Engineer: The site includes the serine on which an acyl carrier protein normally bears its phosphopantetheine arm. Our target is one such protein, from Actinomycetes, and the binder is a nanobody, numbered sequentially along its chain.

Target: MNTPWDSRFEALVMRHVELGRDGGLRPDDDLLSHGLDSIAIVELVVSLEETYGIEIPDERLSQQSFTTPGVLWSVVSGLLRPETSREGVA

Starting binder: QVQLVESGGGLVQAGGSLRLSCAASGFTSSIYLMAWFRRAPGKEREFVAAIATRIGMIFYTDSVKGRFTISRDHAKNTVSLQMNSLRPEDTAVYYCAALAVLKVGGRKVIQDYWGQGTRVTVSA

Predicted structure:
Amino acid sequence: MNTPWDSRFEALVMRHVELGRDGGLRPDDDLLSHGLDSIAIVELVVSLEETYGIEIPDERLSQQSFTTPGVLWSVVSGLLRPETSREGVA
Amino acid sequence: QVQLVESGGGLVQAGGSLRLSCAASGFTSSIYLMAWFRRAPGKEREFVAAIATRIGMIFYTDSVKGRFTISRDHAKNTVSLQMNSLRPEDTAVYYCAALAVLKVGGRKVIQDYWGQGTRVTVSA
Repeated sequence: MNTPWDSRFEALVMRHVELGRDGGLRPDDDLLSHGLDSIAIVELVVSLEETYGIEIPDERLSQQSFTTPGVLWSVVSGLLRPETSREGVA
Repeated sequence: QVQLVESGGGLVQAGGSLRLSCAASGFTSSIYLMAWFRRAPGKEREFVAAIATRIGMIFYTDSVKGRFTISRDHAKNTVSLQMNSLRPEDTAVYYCAALAVLKVGGRKVIQDYWGQGTRVTVSA
């Protein structure tokens, strides 16, 4: 399946959850029910900021931000510089 | 310079209540999490409760849900743990912990900080 993220995002998220199946990370996986606890959320945020060279503002983070990989990726990708996200050819 | 200081421990009968407090001082970096852990005699330290301070999410280990309440007093940079309906198995040294983010060599590093602990004894 195609995902909107690269392998770095997938690897970071998969380090902190237990999905209980084979296959990769899906945009609608339920992260909070699969092991994304308080420490994991802090570690994930810091890792994403370092990996993508971004600083996520507090107002962009909420419990909703961590519900699924799709929502989390939308937060991260909305902060990327143009050349680090998919180019805008529709 | 960085200190976490717990208070509020003591001896209480089963069914009783205690309120723990943790005062954080000397932090020059952002605190991302404040948490309580506990260590019972002969056991490893285990997670009890946390608040992800920038996000406002609160977490509890299953055995304390409905009995313990973590809260933050943002005015004094403190976190508290209200412990109700205490049981003998809650007997432990309770530690305050904080996760902060530092820059080391130009990259962000998560640093944990720990208090010295406060003893809670719950008699049968």

Analyst: Every structure and every change in binding here is computed, not measured.

Engineer: The binder's I110, in CDR3, lies against target V42, E43 and V46. True or false: I110L would boost affinity.

Analyst: False; predicted affinity stays about level. Leucine keeps target V42 and E43 but loses V46, while binder R54 and M57 gain contacts. A similar hydrophobic side chain seems acceptable, and the starting design remains the current lead.

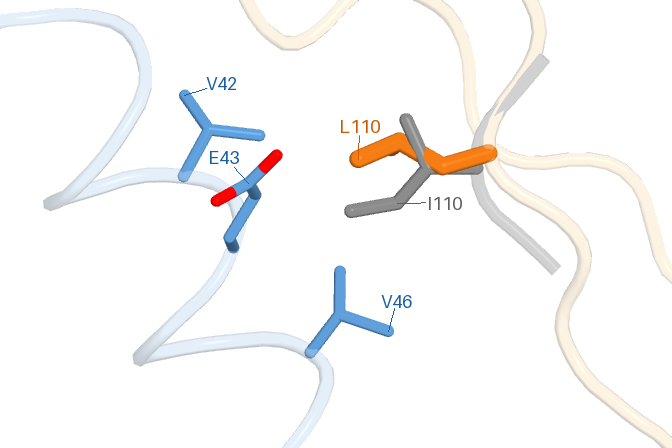
Binder mutation I110L, with the old side chain gray, the new one orange, and target V42, E43 and V46 blue. Only one of the repeated predictions is pictured each time, with dashes for its possible hydrogen bonds; a bond that most other predictions lack is treated as absent in the text.

Engineer: In CDR2, M57 touches target I41 and Q63. Characterise the binding outcome of M57G.

Analyst: Impaired binding is predicted. This candidate has no reliable pose, but glycine presumably gives up the packing that methionine supplies.

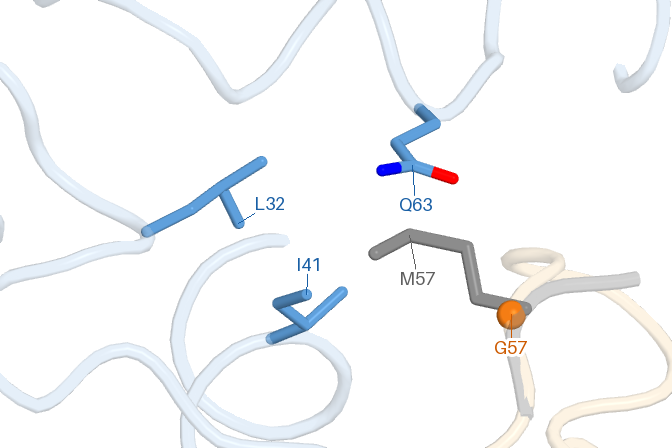
M57G laid onto the earlier design's pose, with target L32, I41 and Q63.

Engineer: V101, in CDR3, only grazes target V46. Could V101Y give the binder a tighter hold?

Analyst: No, a far looser hold is expected. The placement is too uncertain to read contacts from; there may be no room for a large ring.

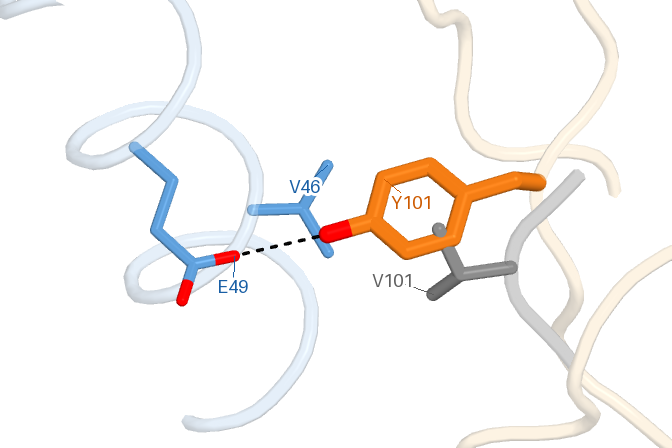
V101Y beside target V46 and E49.

Engineer: F59, in CDR2, rests on target D37, S38 and I41. True or false: F59W would raise affinity.

Analyst: False; computed affinity hardly moves. Tryptophan covers the same three residues, suggesting that either aromatic face suits the start of this target helix.

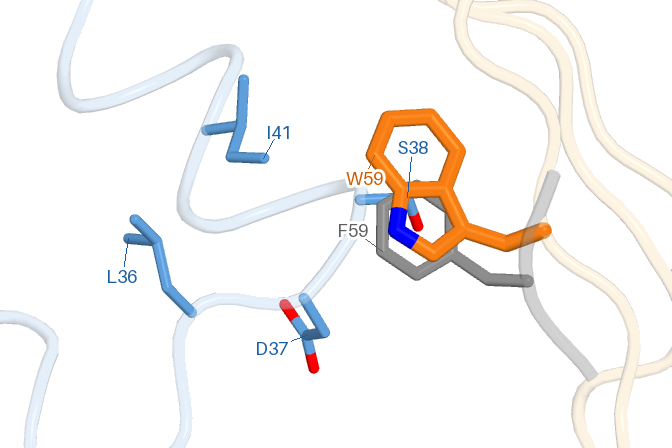
F59W with target L36, D37, S38 and I41.

Engineer: In CDR1, L33 contacts target S38 and V42. How would you characterise binding with L33H?

Analyst: Essentially unchanged, as modelled. Histidine keeps both contacts and hydrogen bonds to target S38, while binder F59 loses target I41. The gain and loss may cancel.

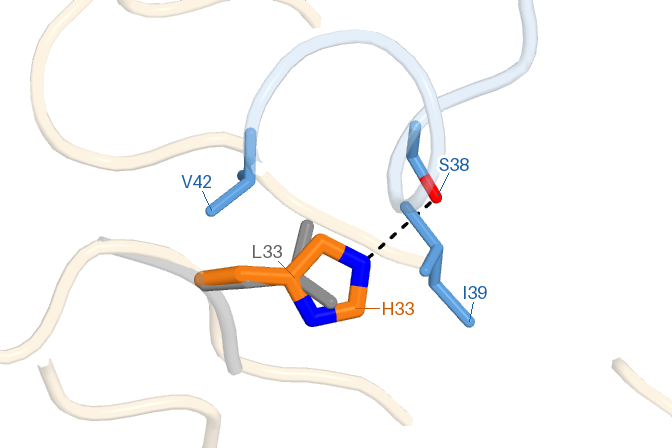
L33H near target S38, I39 and V42.

Engineer: Could I110H tighten the hold, replacing the isoleucine that meets target V42, E43 and V46?

Analyst: No, the predicted hold is much looser, with no dependable pose. Since leucine is tolerated, a polar ring is probably a poor partner for the two target valines.

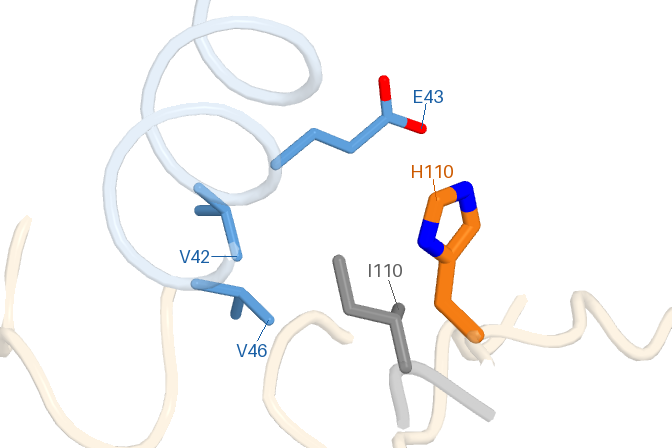
I110H with target V42, E43 and V46.

Engineer: F59I removes the binder's ring from target D37, S38 and I41. True or false: affinity rises.

Analyst: False; predicted affinity goes down. Isoleucine keeps target D37 and S38 but misses I41, perhaps lacking the ring's reach. Contacts shift elsewhere too, including a new hydrogen bond from binder Y32 to target E49, without making up the loss.

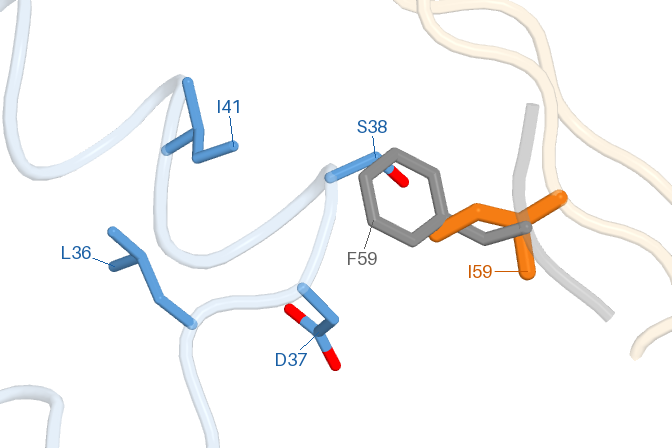
F59I beside target L36, D37, S38 and I41.

Engineer: I55, in CDR2, sits against target L61, S62 and F66. Characterise the outcome of I55W.

Analyst: Improved binding is predicted, and this candidate becomes the current lead. Tryptophan keeps target L61 and trades S62 and F66 for I41, V45 and D58. Its broad ring appears to bridge the hydrophobic helix face and the neighbouring loop.

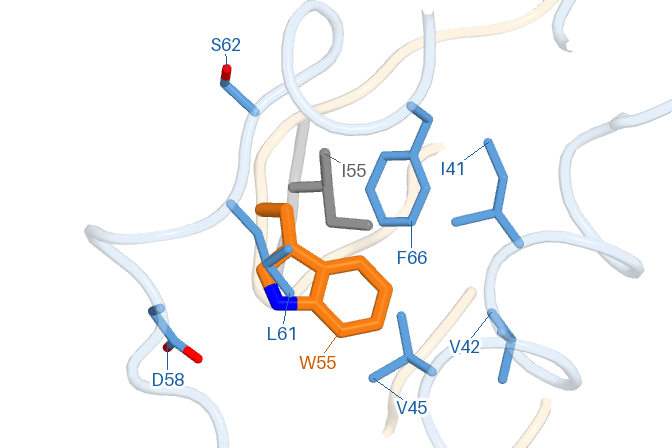
I55W among target I41, V42, V45, D58, L61, S62 and F66.

Engineer: With that tryptophan on target I41, V45, D58 and L61, could W55Y give a tighter hold?

Analyst: No, the modelled hold is looser. Tyrosine only brushes target D58, L61 and S62. Losing the helix contacts likely outweighs a new salt bridge from binder R54 to target E49.

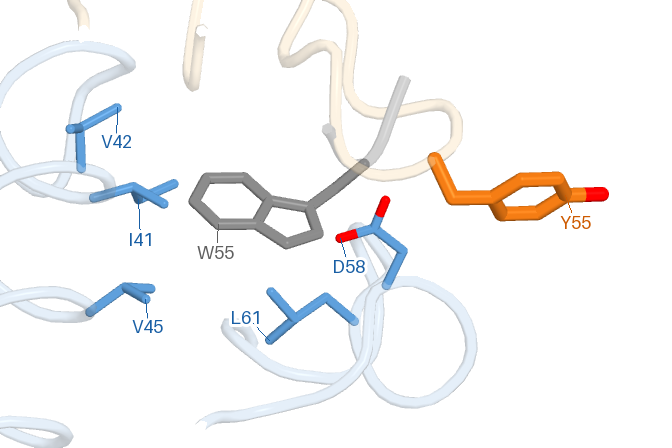
W55Y with target I41, V42, V45, D58 and L61.

Engineer: Binder F59 still covers target D37, S38 and I41. True or false: F59L would boost affinity.

Analyst: False; computed affinity falls sharply. Leucine touches only target D37, so hydrophobicity without a flat ring seems insufficient.

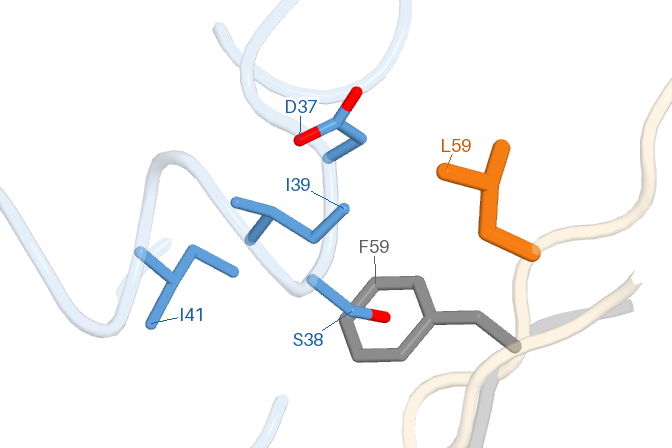
F59L near target D37, S38, I39 and I41.

Engineer: Characterise F59M, which swaps the same ring on target D37, S38 and I41 for a flexible chain.

Analyst: Binding is predicted to suffer. Methionine retains just target S38, and probably cannot cover the surface as a ring does.

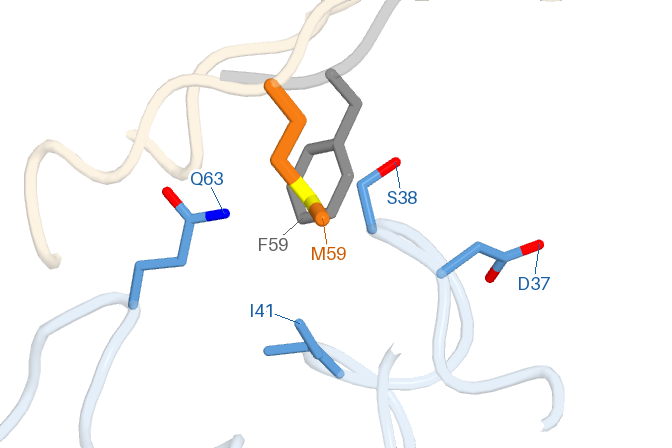
F59M with target D37, S38, I41 and Q63.

Engineer: Could F59S hold tighter, with a hydroxyl replacing that packing on target D37, S38 and I41?

Analyst: No, a looser hold is expected. Serine hydrogen bonds to the side chain and backbone of target S38, but the ring's packing goes, and binder M57 and L99 lose hydrophobic contacts. The bonds apparently compensate only in part.

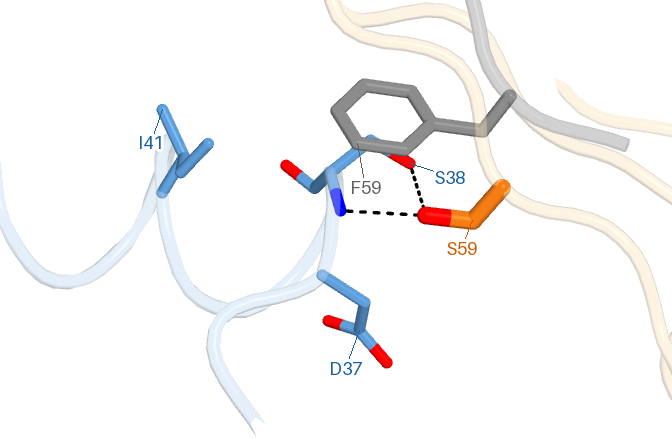
F59S beside target D37, S38 and I41.

Engineer: L99, in CDR3, leans on target I39 and V42. True or false: L99W would increase affinity.

Analyst: False; predicted affinity is about the same, so leucine stays. Tryptophan touches only target I39, and its extra bulk seems to add nothing useful.

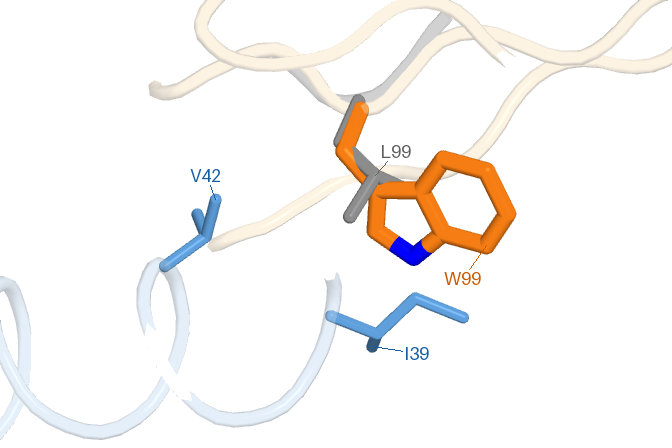
L99W with target I39 and V42.

Engineer: In the current lead, L33 touches just target S38. Characterise the effect of L33T.

Analyst: Severely impaired binding, by prediction. Threonine hydrogen bonds to the backbone of target S38 but no longer packs against it. Among other shifts, binder W55 loses target D58 and binder K108 loses target E50. The shorter side chain may change how the binder sits.

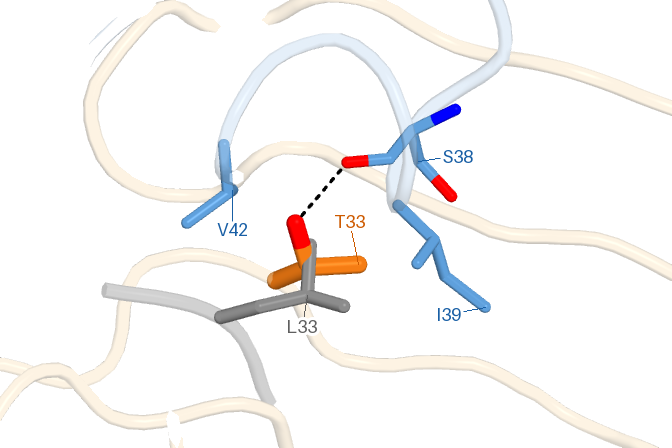
L33T near target S38, I39 and V42.

Engineer: Binder M57 now reaches target I41, S62, Q63 and F66. Could M57L strengthen the hold?

Analyst: No, the computed hold weakens. Leucine keeps only target Q63 and F66. Together with the glycine result, that suggests methionine's length and flexibility are needed to span this patch.

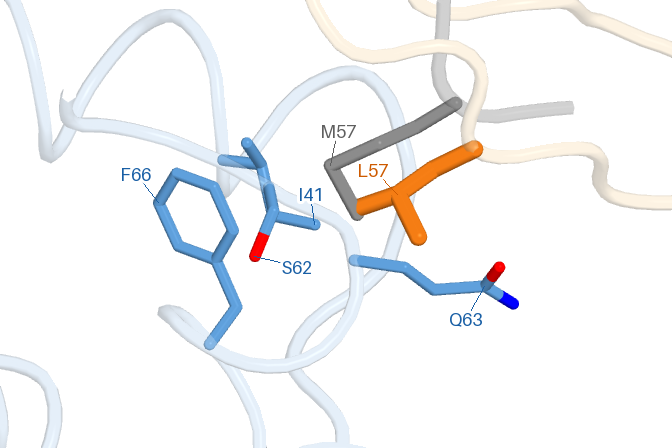
M57L with target I41, S62, Q63 and F66.

Engineer: W55N puts a small amide where the binder meets target I41, V45, D58 and L61. True or false: affinity goes up.

Analyst: False; predicted affinity drops steeply, and no trustworthy pose emerges. Asparagine presumably offers too little nonpolar surface for this largely hydrophobic spot.

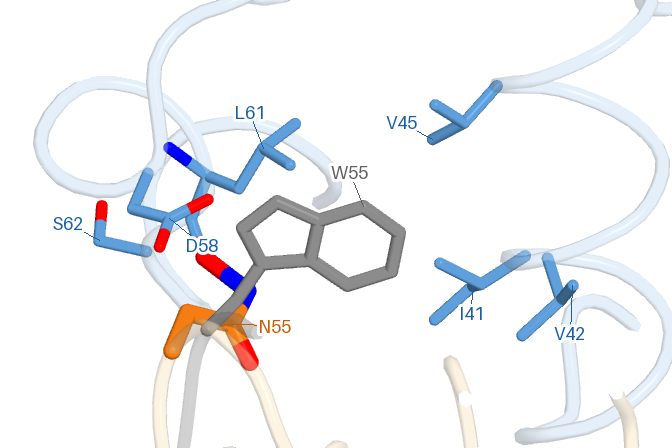
W55N among target I41, V42, V45, D58, L61 and S62.

Engineer: Characterise binding with L33N, which replaces the binder's leucine against target S38.

Analyst: Impaired, as modelled. Asparagine hydrogen bonds to that serine's backbone and side chain, but loses the packing. Histidine keeps it and is tolerated, whereas threonine loses it too, so packing seems to matter more than hydrogen bonding here.

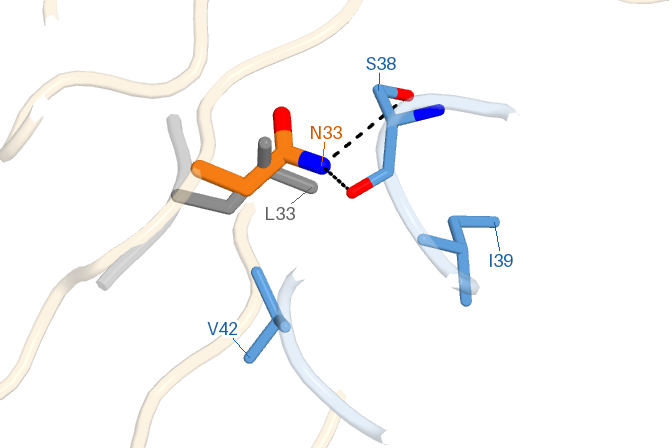
L33N beside target S38, I39 and V42.

Engineer: Y32, in CDR1, contacts target V42 in the current lead. Could Y32W give a tighter hold?

Analyst: Yes, a tighter hold is predicted, and the mutation joins I55W in the current lead. Tryptophan spreads across target V42, V45 and V46, likely shielding more of these nonpolar side chains from water.

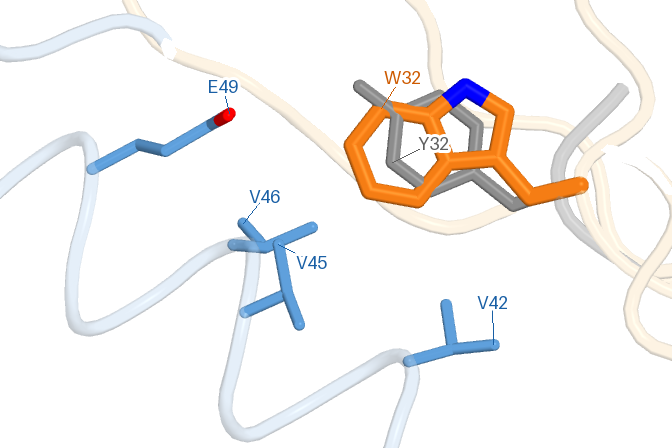
Y32W with target V42, V45, V46 and E49.

Engineer: K108, in CDR3, forms a salt bridge with target E49 and lies against E50. True or false: K108Y would boost affinity.

Analyst: False; expected affinity stays roughly level, so lysine remains. Tyrosine contacts target V46, E49 and E50, with a hydrogen bond to E49 and a backbone one to E50. Those may offset losing the salt bridge and binder I110's contact with target V42.

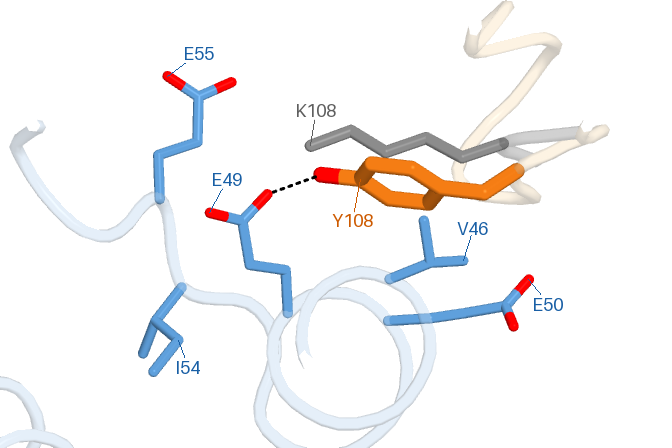
K108Y near target V46, E49, E50, I54 and E55.

Engineer: Which candidate ranks highest overall?

Analyst: Y32W/I55W. Its predicted binding is far better than the starting design's, with moderate confidence in the modelled interface.

Its sequence: QVQLVESGGGLVQAGGSLRLSCAASGFTSSIWLMAWFRRAPGKEREFVAAIATRWGMIFYTDSVKGRFTISRDHAKNTVSLQMNSLRPEDTAVYYCAALAVLKVGGRKVIQDYWGQGTRVTVSA

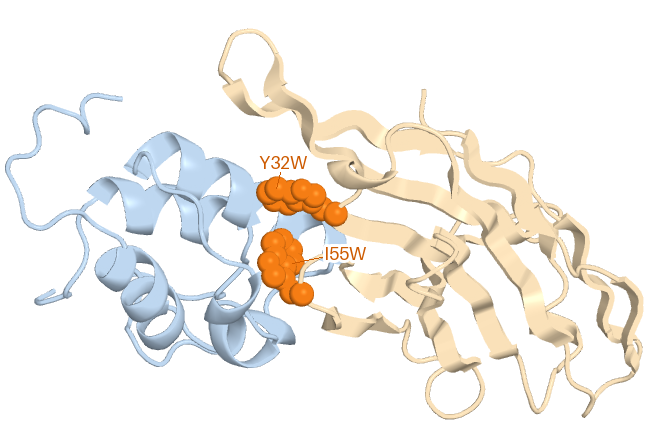
The whole final complex, target pale blue and binder pale orange, with the Y32W/I55W side chains as orange spheres.

Engineer: What does this target want from a binder?

Analyst: The predictions favor broad hydrophobic cover of the target helix bearing I41, V42, V45 and V46. Tryptophan does best at binder positions 32 and 55, the first over the valines and the second reaching across to target L61. Around them, the binder fares best with an aromatic ring at 59, methionine at 57, leucine or histidine at 33 to pack against target S38, and isoleucine or leucine at 110.

Binder R54 and K108 pair with the acidic target residues D58 and E49, although tyrosine serves about as well at 108, as does tryptophan in place of binder L99. The predictions argue against shrinking binder residues 55 or 57, trading packing for hydrogen bonds at 33 or 59, dropping the ring at 59, and placing tyrosine at 101 or histidine at 110.